User: The site on transcription antitermination protein NusB is mostly helical, and it mixes hydrophobic side chains with glutamates and exposed backbone groups. How can a nanobody cover the greasy parts while satisfying the polar ones?

The target is: MTQHEMRTIALQALYLANQSKTTDAEQVYERAKNALNLKSFPDYSKTLLEGILANKENLDSKLTSHLKKGWRLERLASIDRAILELGLYEMQNSKIIEPVAALNEALNLCDEFSSPKSKAFVNGVLANFVDRK

The starting nanobody is: QVQLVESGGGLVQAGGSLRLSCAASGSNLSIYNVGWYRQAPGKQRDFLAVIKGIIKIEYADSVKGRFTISRDNAKNTAYLQMNSLKVEDTAVYYCAARLWGDSSKTYWGQGTQVTVSS

Backbone model:
């Protein structure tokens, strides 16, 4: 299983967590396993999800500071919010990929699960973090 | 790699309904974006519907409200429910699957013929 496949699994689990407003990683694992028909949740997917959920307030605060005036994360499509949270987490915490590569992976997730308008938006927000590791 | 086999096509009168099935083997369909396309003689293959992970479902404007795509992960099968069929819906219908993170490779079934008579 590739890093990108594990990233897409973590993204969809995070999407489910955001929909249900839960931060309990184990409940999210079981729900995501069932929804994706997986026998087990991959290790890197677990690392991403746990890290994002444990740091969600900090990630969301940083993202909100780079939204346009009057915008809130809650107004975003749930998938776009999840992509931003995952992308920022990897940009700042990954030992596997560099921040620019993490940004590019977030844009690939937009291509797969979102829209061209959302991709431009996600790029505009996350680009602010490239030099801050 | 995934293999896809469509079924459920046939002859139906205008206004009628058909349900197409896309049975997958060799891989778990739940890690793919799964879609339906169709191709009438002499025309390009047209997008109809796609399930993007557990995130969203999209439809072409021409079939929105009449066609419904679904997936049963336990059966490793995708479906296209087609209602209010029109003569212009006559085509070969194809199931397609694209593995997450591999935009360069789309897997296609062999197609199933749908013929709508007036």
């Amino acid at each position: 299983m590739t890093q990108h496949e594990m990233r897409t699994i973590a993204l969809q689990a995070l999407y489910l967590a955001n929909q249900s407003k839960t931060t309990d990683a184990e409940q999210v694992y079981e729900r995501a396993k069932n929804a994706l028909n997986l026998k087990s949740f991959p290790d890197y997917s677990k690392t991403l999800l746990e890290g994002i959920l444990a740091n969600k307030e900090n990630l969301d605060s940083k993202l909100t500071s780079h939204l346009k005036k009057g915008w809130r994360l809650e107004r975003l499509a749930s998938i776009d919010r999840a992509i931003l949270e995952l992308g920022l987490y990897e940009m700042q915490n990954s030992k596997i990929i560099e921040p620019v590569a993490a940004l590019n992976e977030a844009l690939n997730l937009c291509d797969e699960f979102s829209s061209p308008k959302s991709k431009a938006f996600v790029n505009g927000v996350l680009a602010n973090f490239v030099d801050r590791k | 790699q995934v293999q896809l086999v469509e079924s459920g096509g046939g002859l139906v009168q205008a206004g009628g309904s058909l349900r197409l099935s896309c049975a997958a083997s060799g891989s778990n369909l739940s890690i793919y974006n799964v879609g339906w396309y169709r191709q009438a003689p002499g025309k390009q293959r047209d997008f109809l519907a796609v399930i993007k992970g557990i995130i969203k479902i999209e439809y072409a404007d021409s079939v929105k409200g009449r066609f419904t795509i679904s997936r049963d992960n336990a059966k490793n099968t995708a479906y296209l429910q087609m209602n209010s069929l029109k003569v212009e819906d006559t085509a070969v219908y194809y199931c397609a699957a694209r593995l997450w993170g591999d935009s360069s490779k789309t897997y296609w079934g062999q197609g199933t013929q749908v013929t709508v008579s007036s």

Expert: Every structure and outcome here is computed rather than measured, with each effect reflecting how a structure prediction model scores the interface. Numbering runs sequentially along each chain and follows no antibody scheme.

At the start, the binder's CDR1 hydrogen-bonds to the backbone of target Leu36, Asn37 and Glu112. CDR2 lies against target Gln12, Tyr15, Leu16 and Phe113, while CDR3 reaches target Glu5, Thr8 and Ile9.

User: What happens with phenylalanine in place of both Ser30 in CDR1 and Leu99 in CDR3?

Expert: The pair is predicted to weaken binding, so the starting design remains the current lead. Ser30 rests against target Leu36 and hydrogen-bonds to its backbone, while Leu99 contacts target Glu5. The variant has no reliable placement. A lost hydrogen bond or added bulk could be responsible, but neither substitution is isolated.

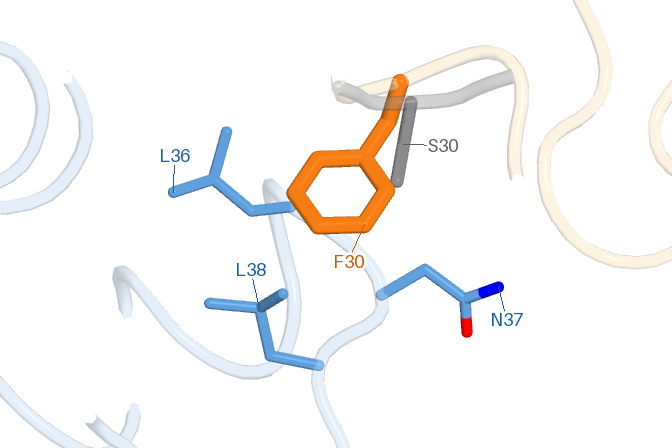
Phenylalanine (orange) in place of binder Ser30 (gray) is shown with target Leu36, Asn37 and Leu38 (blue). Only one of the repeated predictions is pictured each time, with dashes for its possible hydrogen bonds; the discussion ignores those that don't recur across predictions.

User: And glycine in place of Ile55 in CDR2, with methionine in place of Leu99?

Expert: Computed binding goes down, and both are dropped. Ile55 sits among target Gln12, Tyr15, Ile79 and Phe113. The new contacts are uncertain, but glycine would presumably leave that largely hydrophobic patch uncovered. Methionine's share is unknown.

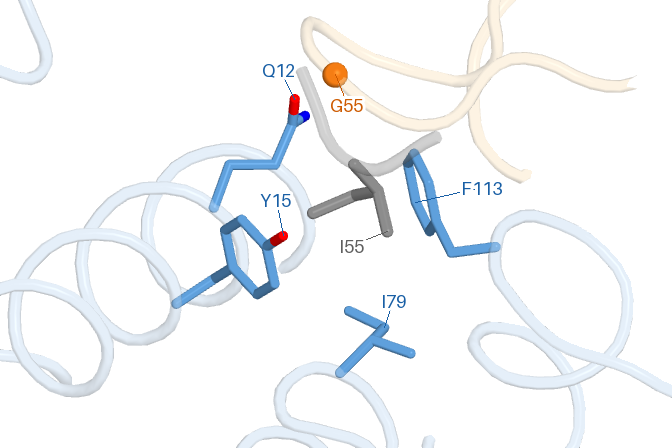
Glycine in place of binder Ile55 appears with target Gln12, Tyr15, Ile79 and Phe113.

User: What about leucine in place of Ile31 in CDR1?

Expert: This is expected to help, and it becomes the current lead. Both isomers only graze target Leu38, so the contacts do not explain the gain.

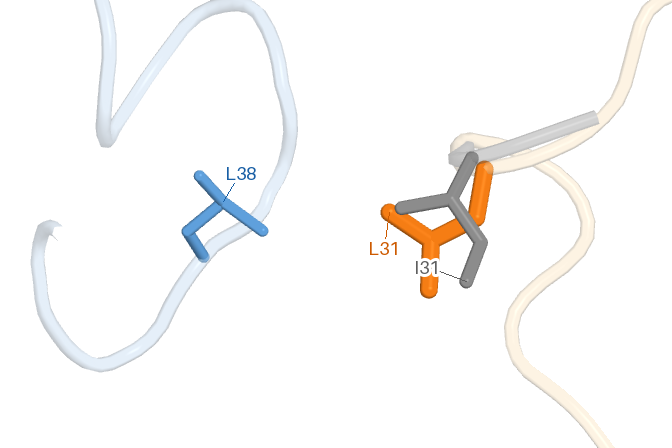
Leucine in place of binder Ile31 is drawn beside target Leu38.

User: The next step puts isoleucine in place of Leu31 and glutamate in place of Lys105 in CDR3. How does it fare?

Expert: It is far inferior by the score, so Leu31 and Lys105 stay. Leu31 brushes target Leu38, Lys105 has no consistent partner, and the variant's position is unresolved. The step undoes the previous gain and reverses a charge, and those effects cannot be separated.

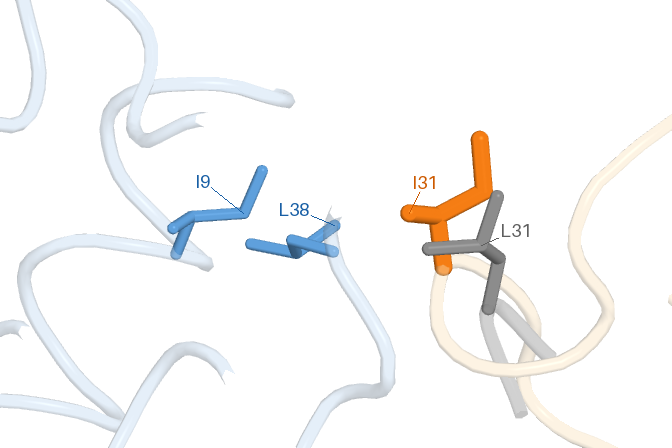
Isoleucine in place of binder Leu31 is shown with target Ile9 and Leu38.

User: What does threonine in place of Ile54 in CDR2 do?

Expert: It is predicted to weaken binding greatly and is discarded. Ile54 hydrogen-bonds through its backbone to target Gln12 and nestles against that residue, Leu16, Ala35 and Leu36. Threonine yields no dependable pose. It keeps the branching but is shorter and polar, which probably suits these mostly nonpolar neighbours poorly.

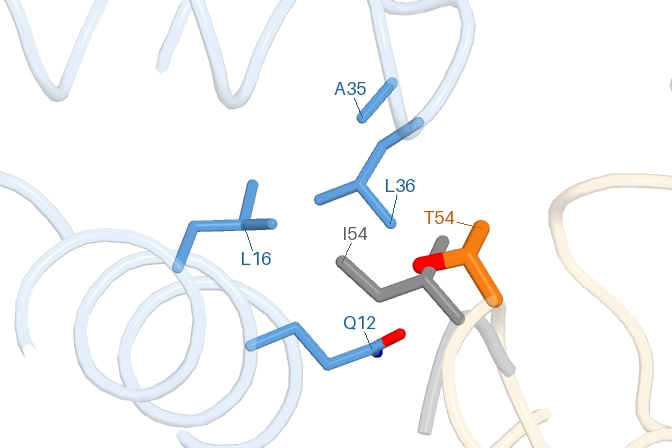
Threonine in place of binder Ile54 appears among target Gln12, Leu16, Ala35 and Leu36.

User: And alanine in place of Ile55?

Expert: Computed binding goes down sharply, so Ile55 stays. The complex is no longer modelled with confidence. A lone methyl group likely cannot span target Tyr15, Ile79 and Phe113 as isoleucine does, a reading that also fits the earlier loss involving glycine.

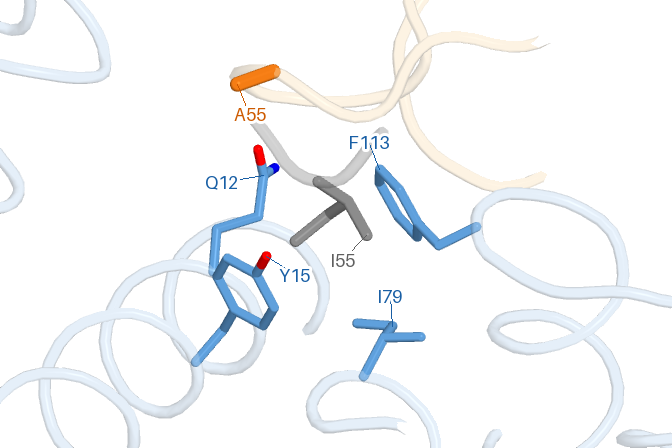
Alanine in place of binder Ile55 is drawn with target Gln12, Tyr15, Ile79 and Phe113.

User: How about asparagine in place of Gly101 in CDR3?

Expert: That is expected to hurt badly, and glycine is retained. The backbone of Gly101 hydrogen-bonds to target Glu112, whereas asparagine's contacts cannot be assigned. The bond may depend on a close approach or a backbone shape that glycine allows most easily.

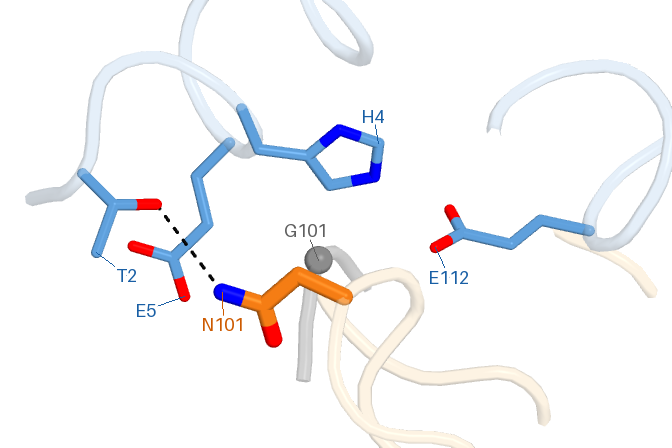
Asparagine in place of binder Gly101 is shown near target His4, Glu5 and Glu112.

User: What follows from aspartate in place of Asn28 in CDR1?

Expert: The substitution is predicted to be very harmful and is not kept. Asn28 hydrogen-bonds to both the backbone and side chain of target Asn37, while the variant finds no convincing arrangement. Aspartate has a similar shape but is charged and lacks the amide hydrogens, suggesting that a donor matters here.

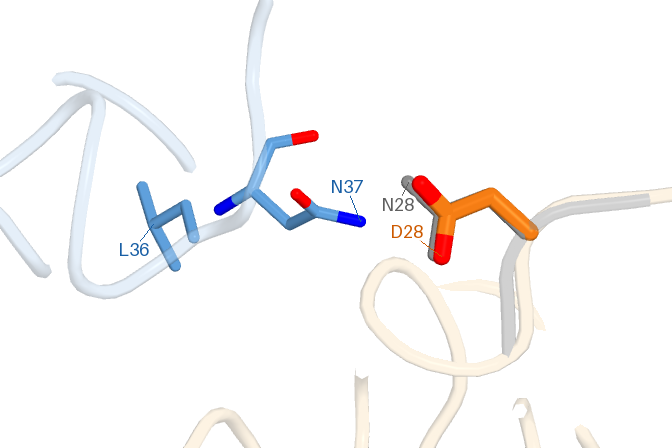
Aspartate in place of binder Asn28 appears beside target Leu36 and Asn37.

User: And tyrosine in place of Lys52 in CDR2?

Expert: Computed binding goes up, and Tyr52 joins Leu31 in the current lead. Lysine only skims target Glu112, Phe113 and Ser114. Tyrosine settles against the first two, and binder Lys56 gains contact with target Phe113. A broad, rigid ring plausibly covers this surface better than a flexible chain.

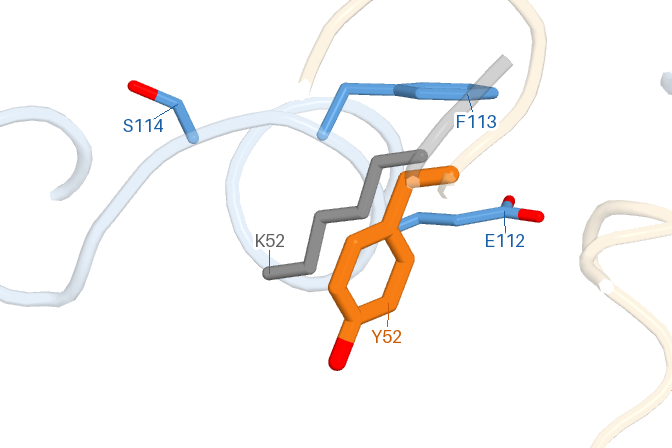
Tyrosine in place of binder Lys52 is drawn with target Glu112, Phe113 and Ser114.

User: What about isoleucine in place of Ser30, with tyrosine in place of Gly53 in CDR2?

Expert: Together they are predicted to weaken binding severely, leaving the current lead unchanged. Isoleucine cannot reproduce serine's side-chain hydrogen bond to target Leu36, and tyrosine may crowd target Gln12 and Phe113, which Gly53 lightly touches. With two substitutions and no trustworthy pose, either explanation is tentative.

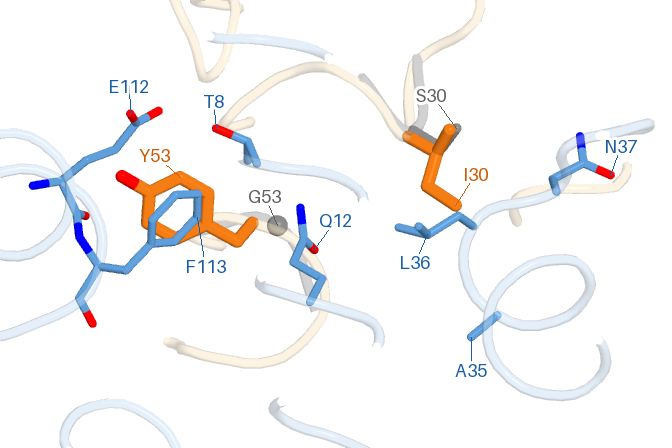
Isoleucine in place of binder Ser30 and tyrosine in place of Gly53 appear with target Gln12, Leu36 and Phe113.

User: Suppose the binder has phenylalanine in place of Tyr52 and serine in place of Gly53?

Expert: That design is far inferior by the score and is set aside. Its geometry is uncertain, so the ring may or may not keep tyrosine's contacts with target Glu112 and Phe113. Both steps that replace Gly53 do poorly, hinting at limited room, though the missing tyrosine hydroxyl could also matter.

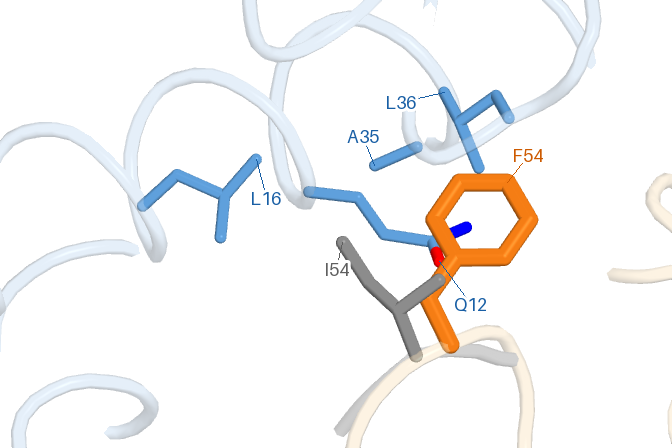
Phenylalanine in place of binder Ile54 is shown with target Gln12, Leu16, Ala35 and Leu36.

User: One step comes just before that pair, on the same current lead: phenylalanine in place of Ile54. How does it fare?

Expert: It is expected to hurt greatly, so Ile54 stays. Isoleucine fits against target Gln12 and Leu16, while phenylalanine cannot be placed reliably. Since threonine also loses, the position seems to need a particular size and shape as well as hydrophobicity. The pair that follows it, phenylalanine in place of Tyr52 and serine in place of Gly53, thus starts from a design that still has Ile54.

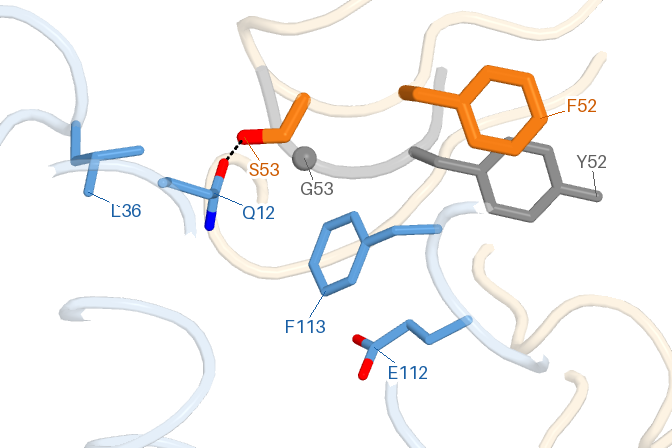
Phenylalanine in place of binder Tyr52 and serine in place of Gly53 appear with target Gln12, Glu112 and Phe113.

User: What happens with tyrosine in place of Trp100 in CDR3?

Expert: This is predicted to strengthen binding greatly and enters the current lead. Tryptophan lies across target Thr8, Ile9, Gln12, Leu36 and Phe113. Tyrosine keeps Thr8 and Phe113 and hydrogen-bonds to Gln12. Elsewhere, binder Ile54 gains target Leu36, binder Lys56 gains target Ser114 and a hydrogen bond to the Glu112 backbone, and binder Leu99 loosens from target Glu5. The smaller ring may let the neighbouring loop seat better.

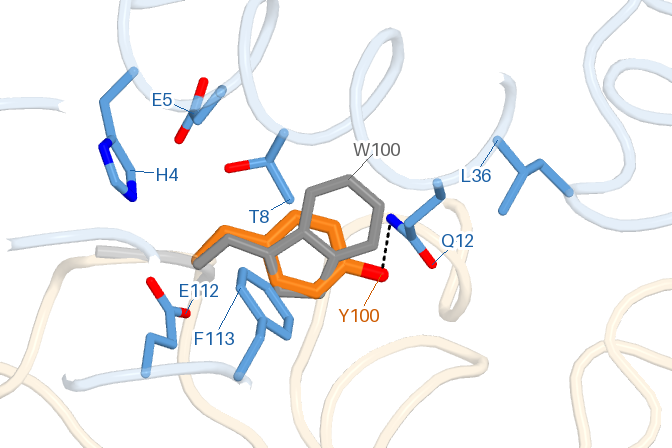
Tyrosine in place of binder Trp100 is drawn with target Thr8, Gln12, Leu36 and Phe113.

User: And phenylalanine in place of Lys56 in CDR2?

Expert: Computed binding goes down steeply, so lysine remains. It runs along target Phe113 and Ser114 and hydrogen-bonds to the backbone of Glu112 and Ser114. No clear pose emerges with phenylalanine, whose inability to donate those bonds is a likely cause.

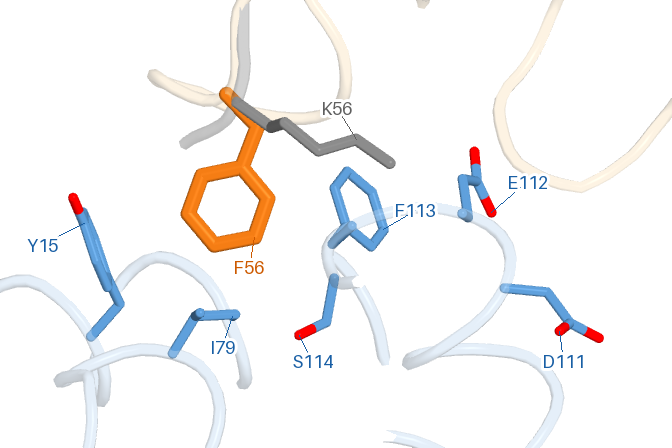
Phenylalanine in place of binder Lys56 is shown near target Asp111, Glu112, Phe113 and Ser114.

User: What about arginine in place of Leu99, with proline in place of Tyr100?

Expert: The pair is superior by the score and is carried forward. Leucine scarcely reaches target Glu5, whereas arginine lies against it and forms a salt bridge. Proline keeps target Thr8 but gives up Phe113 and the Gln12 hydrogen bond, so neither appears essential at this position. Binder Asn28 and Lys56 gain hydrogen bonds to the backbone of target Leu36 and Asp111, respectively. Charge pairing and a stiffer loop may both contribute, but neither substitution can be credited alone.

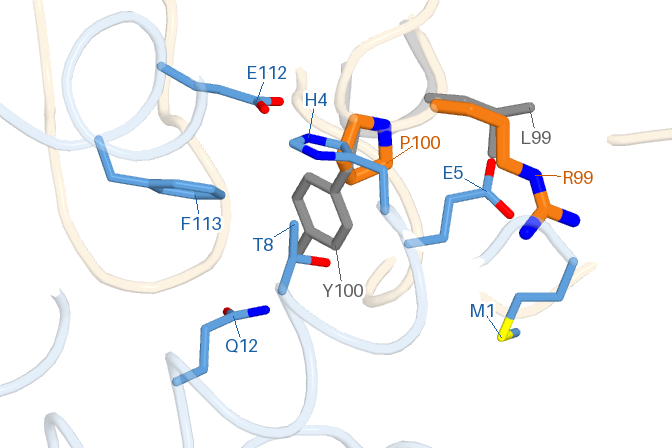
Arginine in place of binder Leu99 and proline in place of Tyr100 appear with target Glu5, Thr8, Gln12 and Phe113.

User: Which design is best overall?

Expert: The one carrying Leu31, Tyr52, Arg99 and Pro100. It is far superior to the start by the score, and its interface is confidently predicted.

Its sequence is: QVQLVESGGGLVQAGGSLRLSCAASGSNLSLYNVGWYRQAPGKQRDFLAVIYGIIKIEYADSVKGRFTISRDNAKNTAYLQMNSLKVEDTAVYYCAARRPGDSSKTYWGQGTQVTVSS

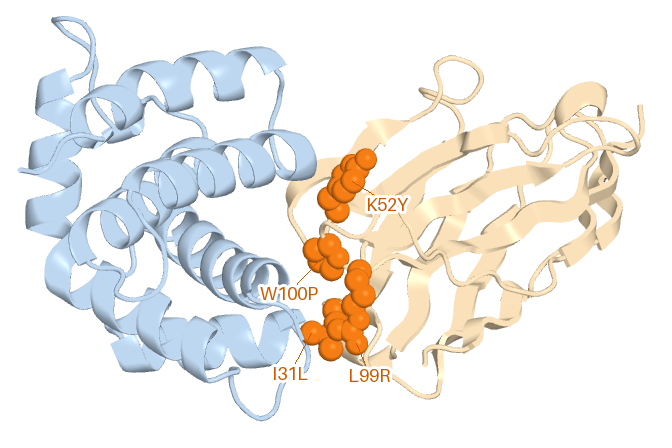
The whole final complex shows the target in pale blue and the binder in pale orange, with side chains that differ from the start as orange spheres.

User: What does this target want from a binder?

Expert: The predictions favor a hydrophobic centre with polar anchors around it. In CDR2, that means Ile54 against target Gln12 and Leu16, Ile55 against target Tyr15, Ile79 and Phe113, and Tyr52 over target Glu112 and Phe113.

They also favor hydrogen-bond donors facing exposed backbone: binder Asn28 and Ser30 at target Leu36 and Asn37, and binder Lys56 at target Asp111, Glu112 and Ser114. In CDR3, they prefer a positive Arg99 beside target Glu5 together with a compact Pro100.

They disfavor shrinking either CDR2 isoleucine, putting phenylalanine at binder position 54, removing those donors, or giving binder Gly101 an asparagine side chain. Binder Gly53 also seems worth keeping, although the evidence for it, as for Ser30, comes only from paired substitutions.